User: A tryptophan sits amid the helices of my target, a DUF6973 domain-containing protein from Bacillus, and my starting design is a helical minibinder.

Target, possibly one domain of the protein: MNMAKAYYPSSTHNGKGDAFRHSYWNALMCKSIGCSNAKIVADNHERYNPGPQKEHDMDYYNNQKGRDMYQWRVHNGWSVSPQAMADNLRQDIRNGLLKYISYQYDSNGSLWWTNQ

Starting binder: MESLRERLAERYGAIAAVIALAYLYWAAIEDGGSVEEVVEQAVDSVRAVNGDDDEDEDEELEEAALEVYDEIRGESDDDDDLRDVALRLLDDD

This is the structural model for those sequences.
């Protein structure tokens, strides 16, 4: 099941669904190969995807937030199941802890916090 | 019977297998990018994680990643199924 599309069905590219996908992907990689390796993979992925710097800044930020959430849950002894991490990231997005790009005021887009 | 993750780990090592699957998952979610581009990124990421500078392994990794991609696509007609397979493999201990 595509959790990002299920949770954010109206989201466009660079929207809140995109913030969820990047952070969630990184959390899953942390669980599988450790956060140090997850960062290497995610950073390499950004290098291969050309685009405006603001999109890269957004993705680097959201990637790190996914890794931070994983490490926080491990530190507190909380579940790191895929569903528990997805629920955490949905709450983080509602609370404005991730970033996305809005085209409301600038047809080229601008960075916004996910609670705006 | 060996899981796909176990077969990949036997061929490339556990970390390389997870990286290849993560890129295949990303490709399925992004609904874009050619298979060739995804395979190149996966190989580069494996080299970056391992610090490996043996160029002879790049071609072998590319062929193996393509075999895995074709195998996953052959078992699934649906992008959601590919994503679920990849997520299970990333979550599987």
């Amino acid at each position: 099941m595509n959790m990002a599309k299920a949770y954010y069905p109206s989201s466009t590219h660079n929207g809140k669904g995109d913030a969820f996908r990047h952070s969630y992907w990184n959390a899953l990689m942390c669980k599988s190969i450790g956060c140090s390796n997850a960062k290497i993979v995610a950073d390499n992925h950004e290098r291969y995807n050309p685009g405006p710097q603001k999109e890269h800044d957004m993705d680097y930020y959201n990637n790190q937030k996914g890794r931070d959430m994983y490490q926080w849950r491990v530190h507190n002894g909380w579940s790191v199941s895929p569903q528990a991490m997805a629920d955490n990231l949905r709450q983080d997005i509602r609370n404005g802890l991730l970033k996305y790009i809005s085209y409301q005021y600038d047809s080229n887009g601008s960075l916004w916090w996910t609670n705006q | 019977m060996e899981s796909l993750r176990e077969r990949l780990a036997e061929r490339y090592g556990a970390i390389a297998a997870v990286i290849a699957l993560a890129y295949l998952y990303w490709a399925a979610i992004e609904d874009g990018g050619s298979v060739e581009e995804v395979v190149e990124q996966a190989v580069d990421s494996v080299r970056a994680v391992n610090g490996d500078d043996d160029e002879d392994e790049d071609e072998e990794l590319e062929e193996a990643a393509l075999e895995v991609y074709d195998e996953i696509r052959g078992e699934s007609d649906d992008d959601d199924d590919l994503r679920d397979v990849a997520l299970r493999l990333l979550d599987d201990d």

Expert: Every structure and binding change here is a computational prediction, not an observation. Mutations belong to the binder, and the residues they touch belong to the target. The starting design has no reliable docking position.

User: Tighter or looser binding after D44E, in helix 3?

Expert: Neither, really, in the prediction. The longer acid still leaves the binder without a settled position, so the starting design stays.

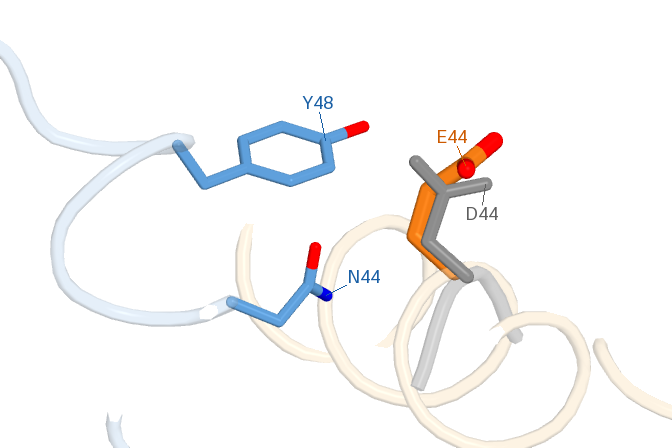
D44E near target N44 and Y48, with the old side chain gray, the new one orange and target residues blue. The close-ups each come from a single predicted structure, whose polar contacts are dashed; the text goes by what most predictions agree on, which may be fewer bonds.

User: Do I19A, A48L, A86F and D91F together reduce the undocked binder's affinity?

Expert: No, they raise predicted affinity greatly, making this the best design so far. A19 grazes target I33 and V41, L48 rests on I40 and N44, and F91 covers L28, M29 and S32, while F86 has no lasting contact. Matching hydrophobic surfaces probably helps, though no mutation can take sole credit.

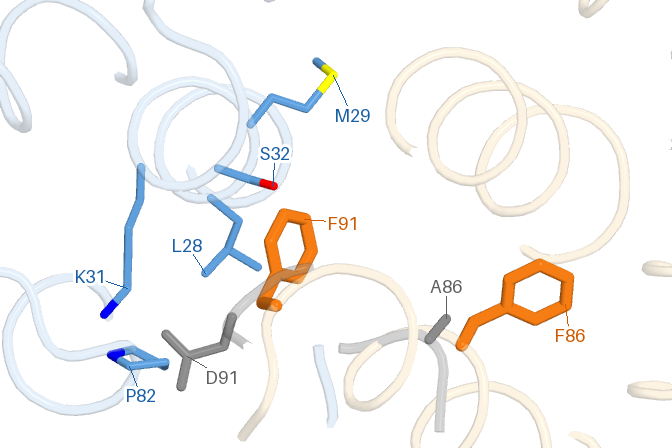
D91F and A86F near target L28, M29, K31 and S32.

User: How do Y23F, E30V and D84Y look? Y23 lies against target V41, N44 and H45, E30 forms a salt bridge with R21, and D84 has no regular partner.

Expert: Very poor; predicted binding deteriorates and the docking becomes uncertain. Losing the charge pair or the tyrosine hydroxyl could be responsible.

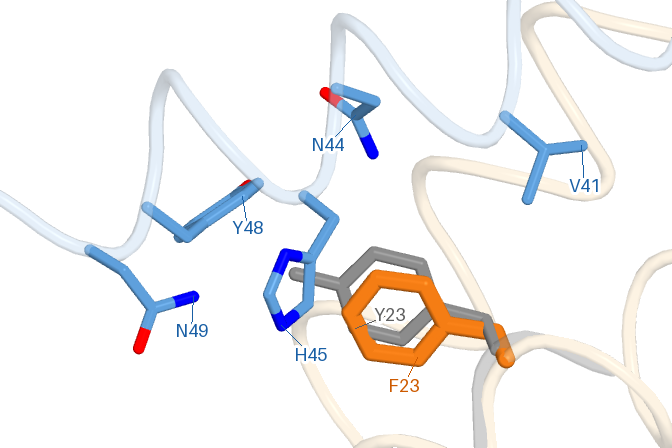
Y23F beside target V41, N44 and H45.

User: Tighter or looser after A19E alone? The alanine brushes target I33 and V41.

Expert: Much looser, as modelled, with no dependable placement. A bigger, charged side chain probably cannot settle against those hydrophobic residues.

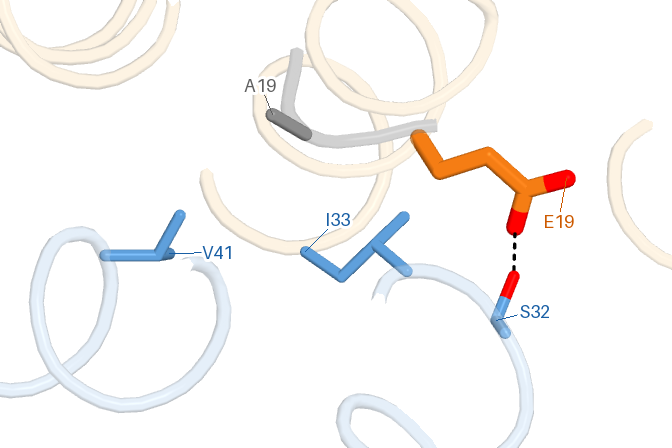
A19E facing target I33 and V41.

User: Do A22G, Y23F, D80E and L87Q reduce affinity? A22 meets target M29, Y23 meets V41, N44 and H45, and D80 and L87 skim N2 and M1, respectively.

Expert: Yes, predicted affinity falls sharply, and no clear docking remains. Glycine may weaken helix 2 and uncover M29. Y23F appears again, but still not in isolation.

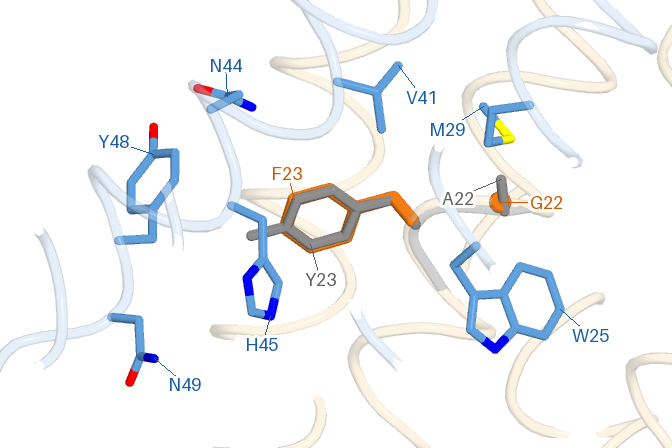
Y23F and A22G near target M29, V41, N44 and H45.

User: How does I29V look? This helix 2 residue has no consistent target contact.

Expert: Promising: predicted binding improves, and it becomes the best design so far. The valine makes no contact either, but binder L87 now reaches target L28, suggesting an indirect adjustment in packing.

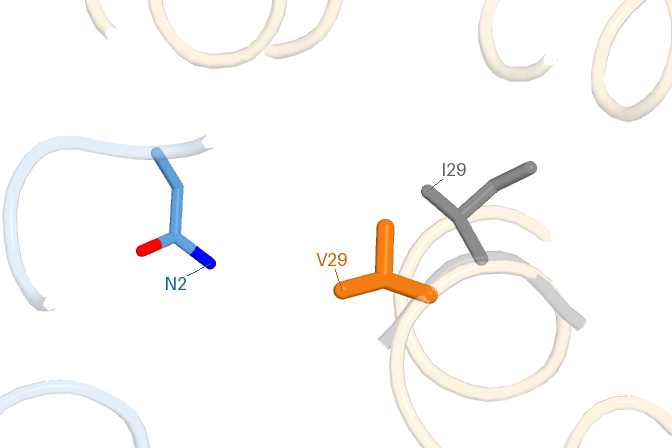
I29V, with target N2.

User: Tighter or looser after R5S, in helix 1, where the arginine has no stable target partner?

Expert: Much looser, by prediction. Serine has no partner either. Binder D93 gains a salt bridge to target K31, but F86 loses its packing on W25 and L28. The arginine may support the binder's fold; its contacts offer no explanation.

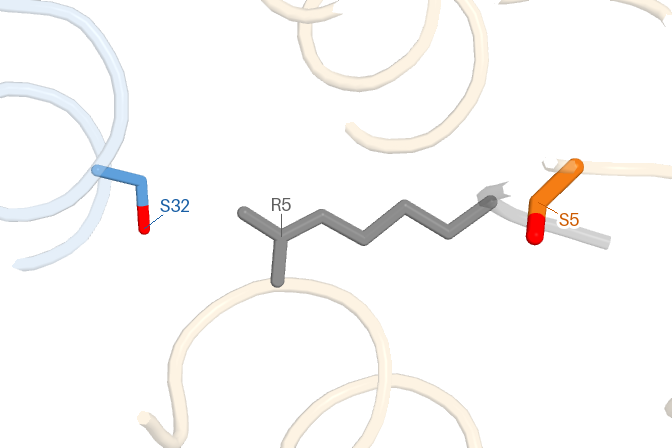
R5S, with target S32.

User: Do Q41E, L82P and R83N reduce affinity? Q41 rests on target Y48 and makes a backbone hydrogen bond with N44, L82 has no partner, and R83 touches M3.

Expert: Yes, computed affinity drops steeply, and the binder shifts. E41 hydrogen-bonds to target H45 and N49, P82 grazes R21, and N83 reaches R21, Y24, W25 and L28. However, binder A22, W26 and F91 lose M29, H45 and L28, respectively, which may outweigh those gains.

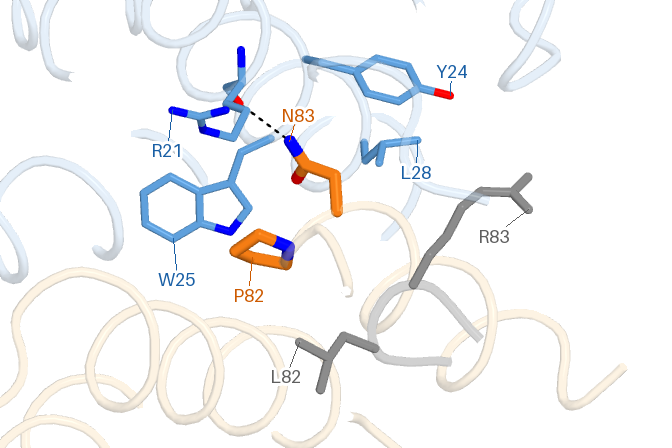
R83N and L82P near target R21, Y24, W25 and L28, with the old binder overlaid on the new pose.

User: How do V18M, E40D, L48M and L90V look? V18 sits on target I33 and L48 on I40 and N44, while E40 brushes Y48 and L90 brushes L28 and S32.

Expert: Very poor; modelled binding deteriorates. M18 only skims target S32 and I33, D40 loses Y48, and the other two keep their partners. These modest changes don't fully explain so large a drop.

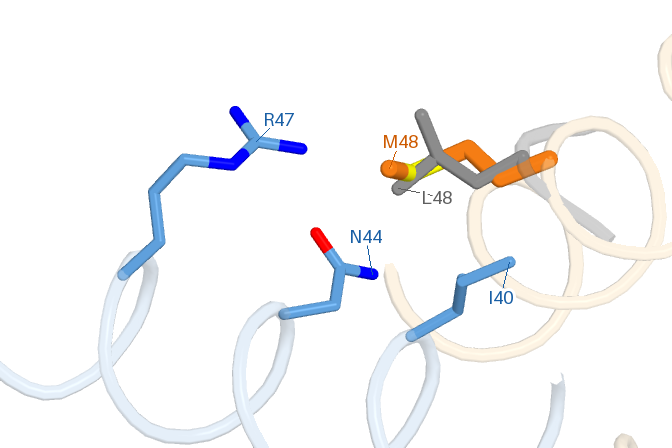
L48M beside target I40, N44 and R47.

User: Tighter or looser after W26Q, Q41E and L82P? W26 contacts target R21, H22 and W25 and hydrogen-bonds to H45. Q41 meets N44 and Y48, and L82 is free.

Expert: Far looser in the model, with no trustworthy docking. Glutamine probably cannot replace the broad indole ring, although the other mutations may contribute.

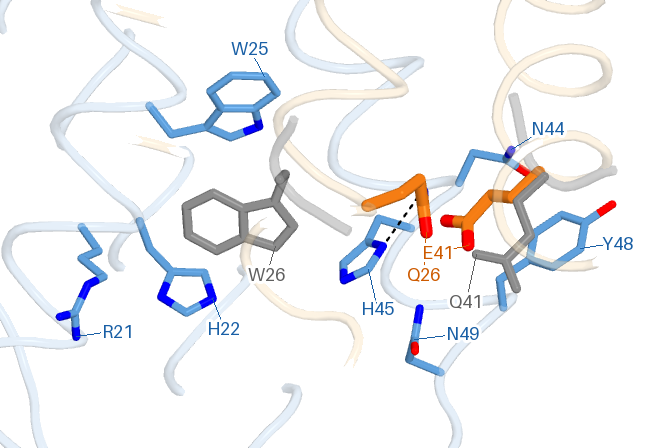
W26Q and Q41E near target H22, W25, H45 and Y48.

User: Do V49I, D79H and L82V reduce affinity? V49 touches target N37, D79 grazes N2, and L82 is still free.

Expert: Yes, they reduce predicted affinity. I49 keeps N37, H79 loses N2, V82 finds nothing, and binder R83 picks up M1. No clear cause emerges.

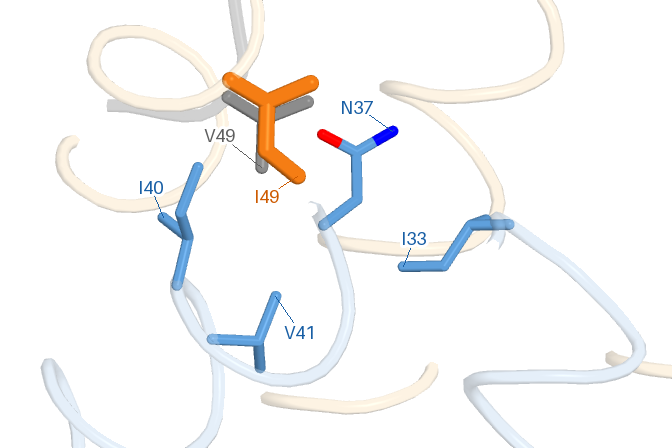
V49I near target N37 and I40.

User: How do A19L, D44N, L48F and F91L look? A19 skims target I33 and V41, D44 pairs with R47 and hydrogen-bonds to Y48, L48 meets I40 and N44, and F91 covers L28, K31 and S32.

Expert: Very poor; predicted binding deteriorates and the placement becomes unreliable. Asparagine cannot form the salt bridge, and larger residues at 19 and 48 may crowd the interface.

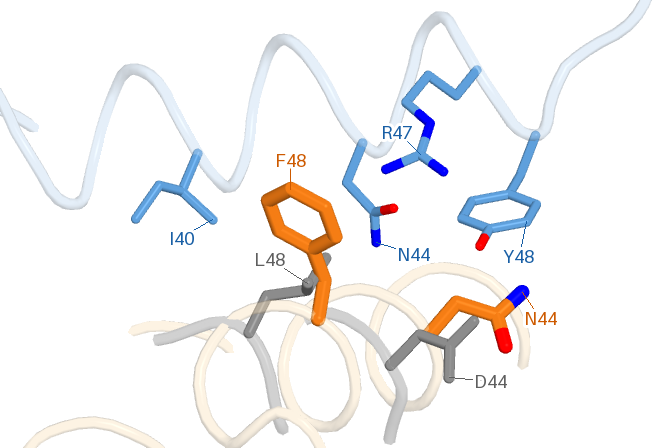
L48F and D44N beside target I40, N44, R47 and Y48.

User: Tighter or looser after E57V, L82P, R83F and L87E? E57 and L82 lack partners, R83 touches target M3, and L87 rests on L28 and P82.

Expert: Tighter, as computed, so this is the best design so far. F83 spreads over target R21, Y24, W25 and L28, while E87 hydrogen-bonds to Y24. Binder P82 meets N2, and V57 stays clear. Broader coverage by helix 5 plausibly helps, even though binder F91 loses L28.

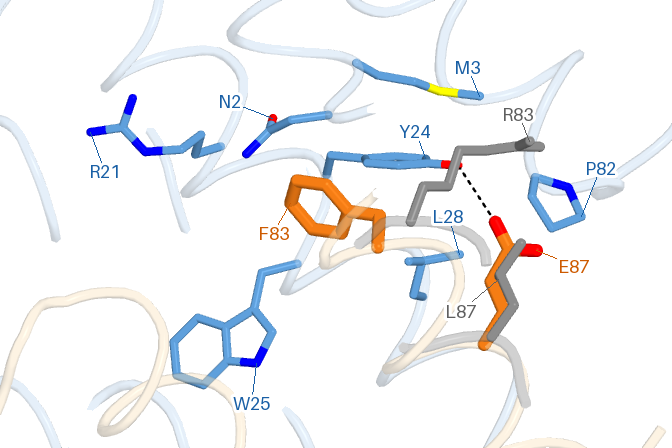
R83F and L87E near target R21, Y24, W25 and L28.

User: Do A19D, Y23L, F86A and L90M reduce affinity? A19 and Y23 share target V41, with Y23 also on N44 and H45. F86 covers W25 and L28, and L90 meets L28 and S32.

Expert: Yes, predicted affinity plunges, leaving no convincing docking. Two aromatic rings disappear and a charge enters a hydrophobic spot; any of these could hurt.

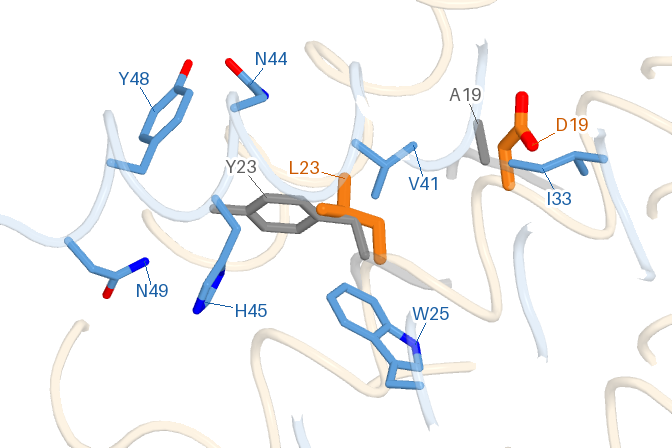
Y23L and A19D near target I33, V41, N44 and H45.

User: How does A19G look, given alanine's light contact with target I33 and V41?

Expert: Very poor; computed binding deteriorates. Glycine grazes only V41, and binder V49 loses target N37. Alanine's methyl probably both fills a small space and steadies the helix.

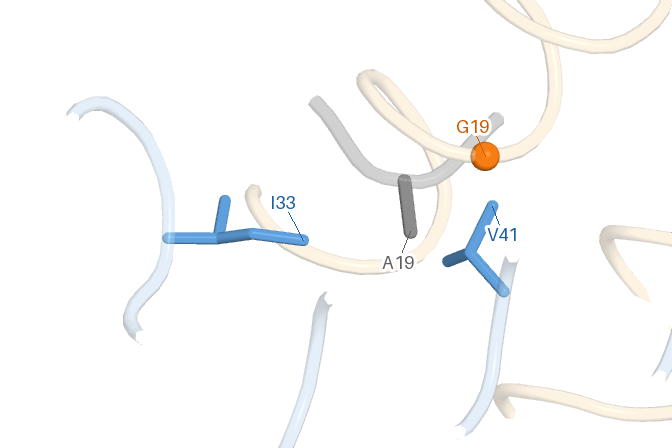
A19G facing target I33 and V41.

User: Tighter or looser after V18I, Q41M, V49N and F86Y? V18 meets target I33, Q41 meets N44 and Y48, V49 meets N37 and I40, and F86 meets W25 and L28.

Expert: Much looser, by prediction, and the docking is uncertain. Polar groups at 49 and 86 may suit their hydrophobic neighbours badly, but neither is tested alone.

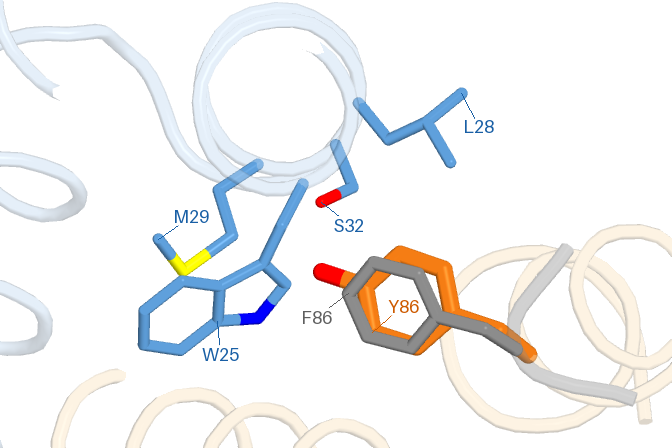
F86Y beside target W25, L28 and M29.

User: Do I15K, E30D and F83N reduce affinity? I15 touches target I33 and N37, E30 now sits near the like-charged D18, and F83 covers R21, Y24, W25 and L28.

Expert: No, they raise predicted affinity, giving the best design so far. D30 forms a salt bridge with target R21 and a hydrogen bond with H45. N83 hydrogen-bonds to W25 and touches F20 and Y24, while K15 keeps I33. Binder W26 trades R21 for M29 and A42. Swapping repulsion for attraction at 30 probably contributes.

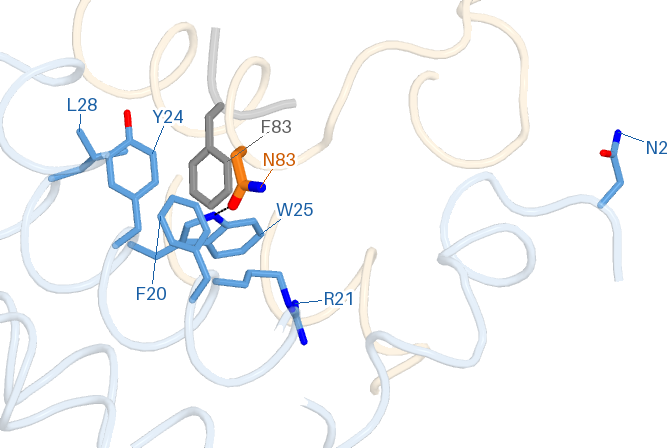
F83N among target F20, Y24 and W25.

User: How do A27I, A28K, D30E and D44E look? A27 skims target H45, A28 has no partner, D30 holds R21 and H45, and D44 holds R47 and Y48.

Expert: Very poor; modelled binding deteriorates. I27 still skims H45 and K28 stays clear. E30 loses both partners, and E44 keeps its salt bridge but not the Y48 hydrogen bond. The shorter acids seem better placed here.

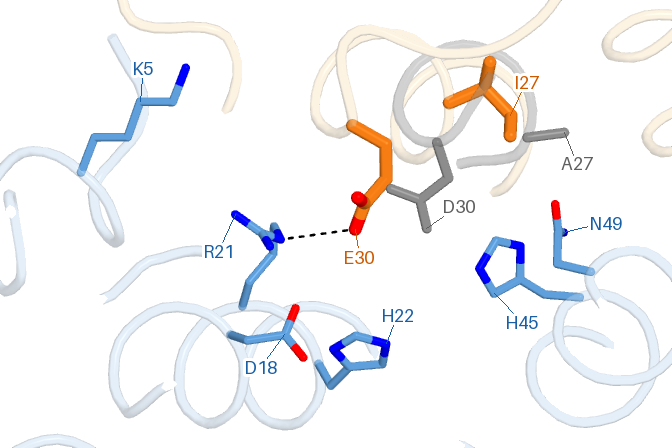
D30E and A27I near target D18, R21 and H45.

User: Which candidate is best overall, and what does this target want?

Expert: It is the one that adds I15K, E30D and F83N, predicted to bind far better than the start, with a well-defined interface. It also carries I19A, I29V, A48L, E57V, L82P, A86F, L87E and D91F.

Final binder: MESLRERLAERYGAKAAVAALAYLYWAAVDDGGSVEEVVEQAVDSVRLVNGDDDEDVDEELEEAALEVYDEIRGESDDDDDPNDVFERLLFDD

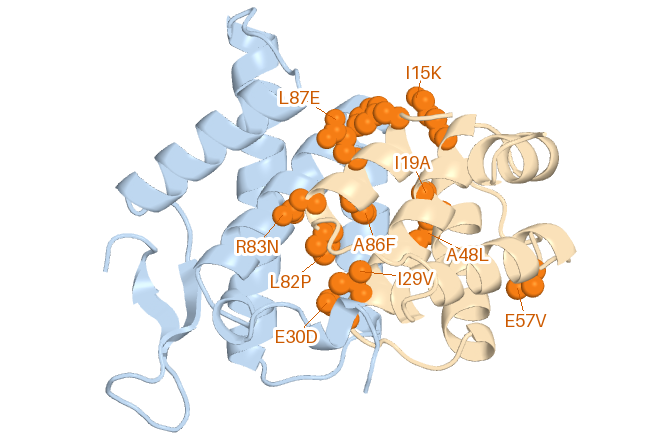
The final complex, with the target pale blue, the binder pale orange and side chains changed from the start as orange spheres.

The predictions favor an aromatic and hydrophobic core. On binder helix 2, W26 spans target H22, W25, M29 and H45, supported by A22 and Y23. On helix 5, F86, L90 and F91 gather around target L28, and binder V18, L48 and V49 cover the patch around I33, N37 and I40.

Around that core, they favor short polar side chains: binder D30 for target R21 and H45, D44 for R47 and Y48, and N83 for W25. Most of these preferences are inferred from combined mutations.

The clearest evidence comes from single mutations. Keep alanine at binder position 19, avoiding both glutamate and glycine, and prefer valine to isoleucine at 29. Avoid replacing R5 with serine, even though it has no direct hold on the target.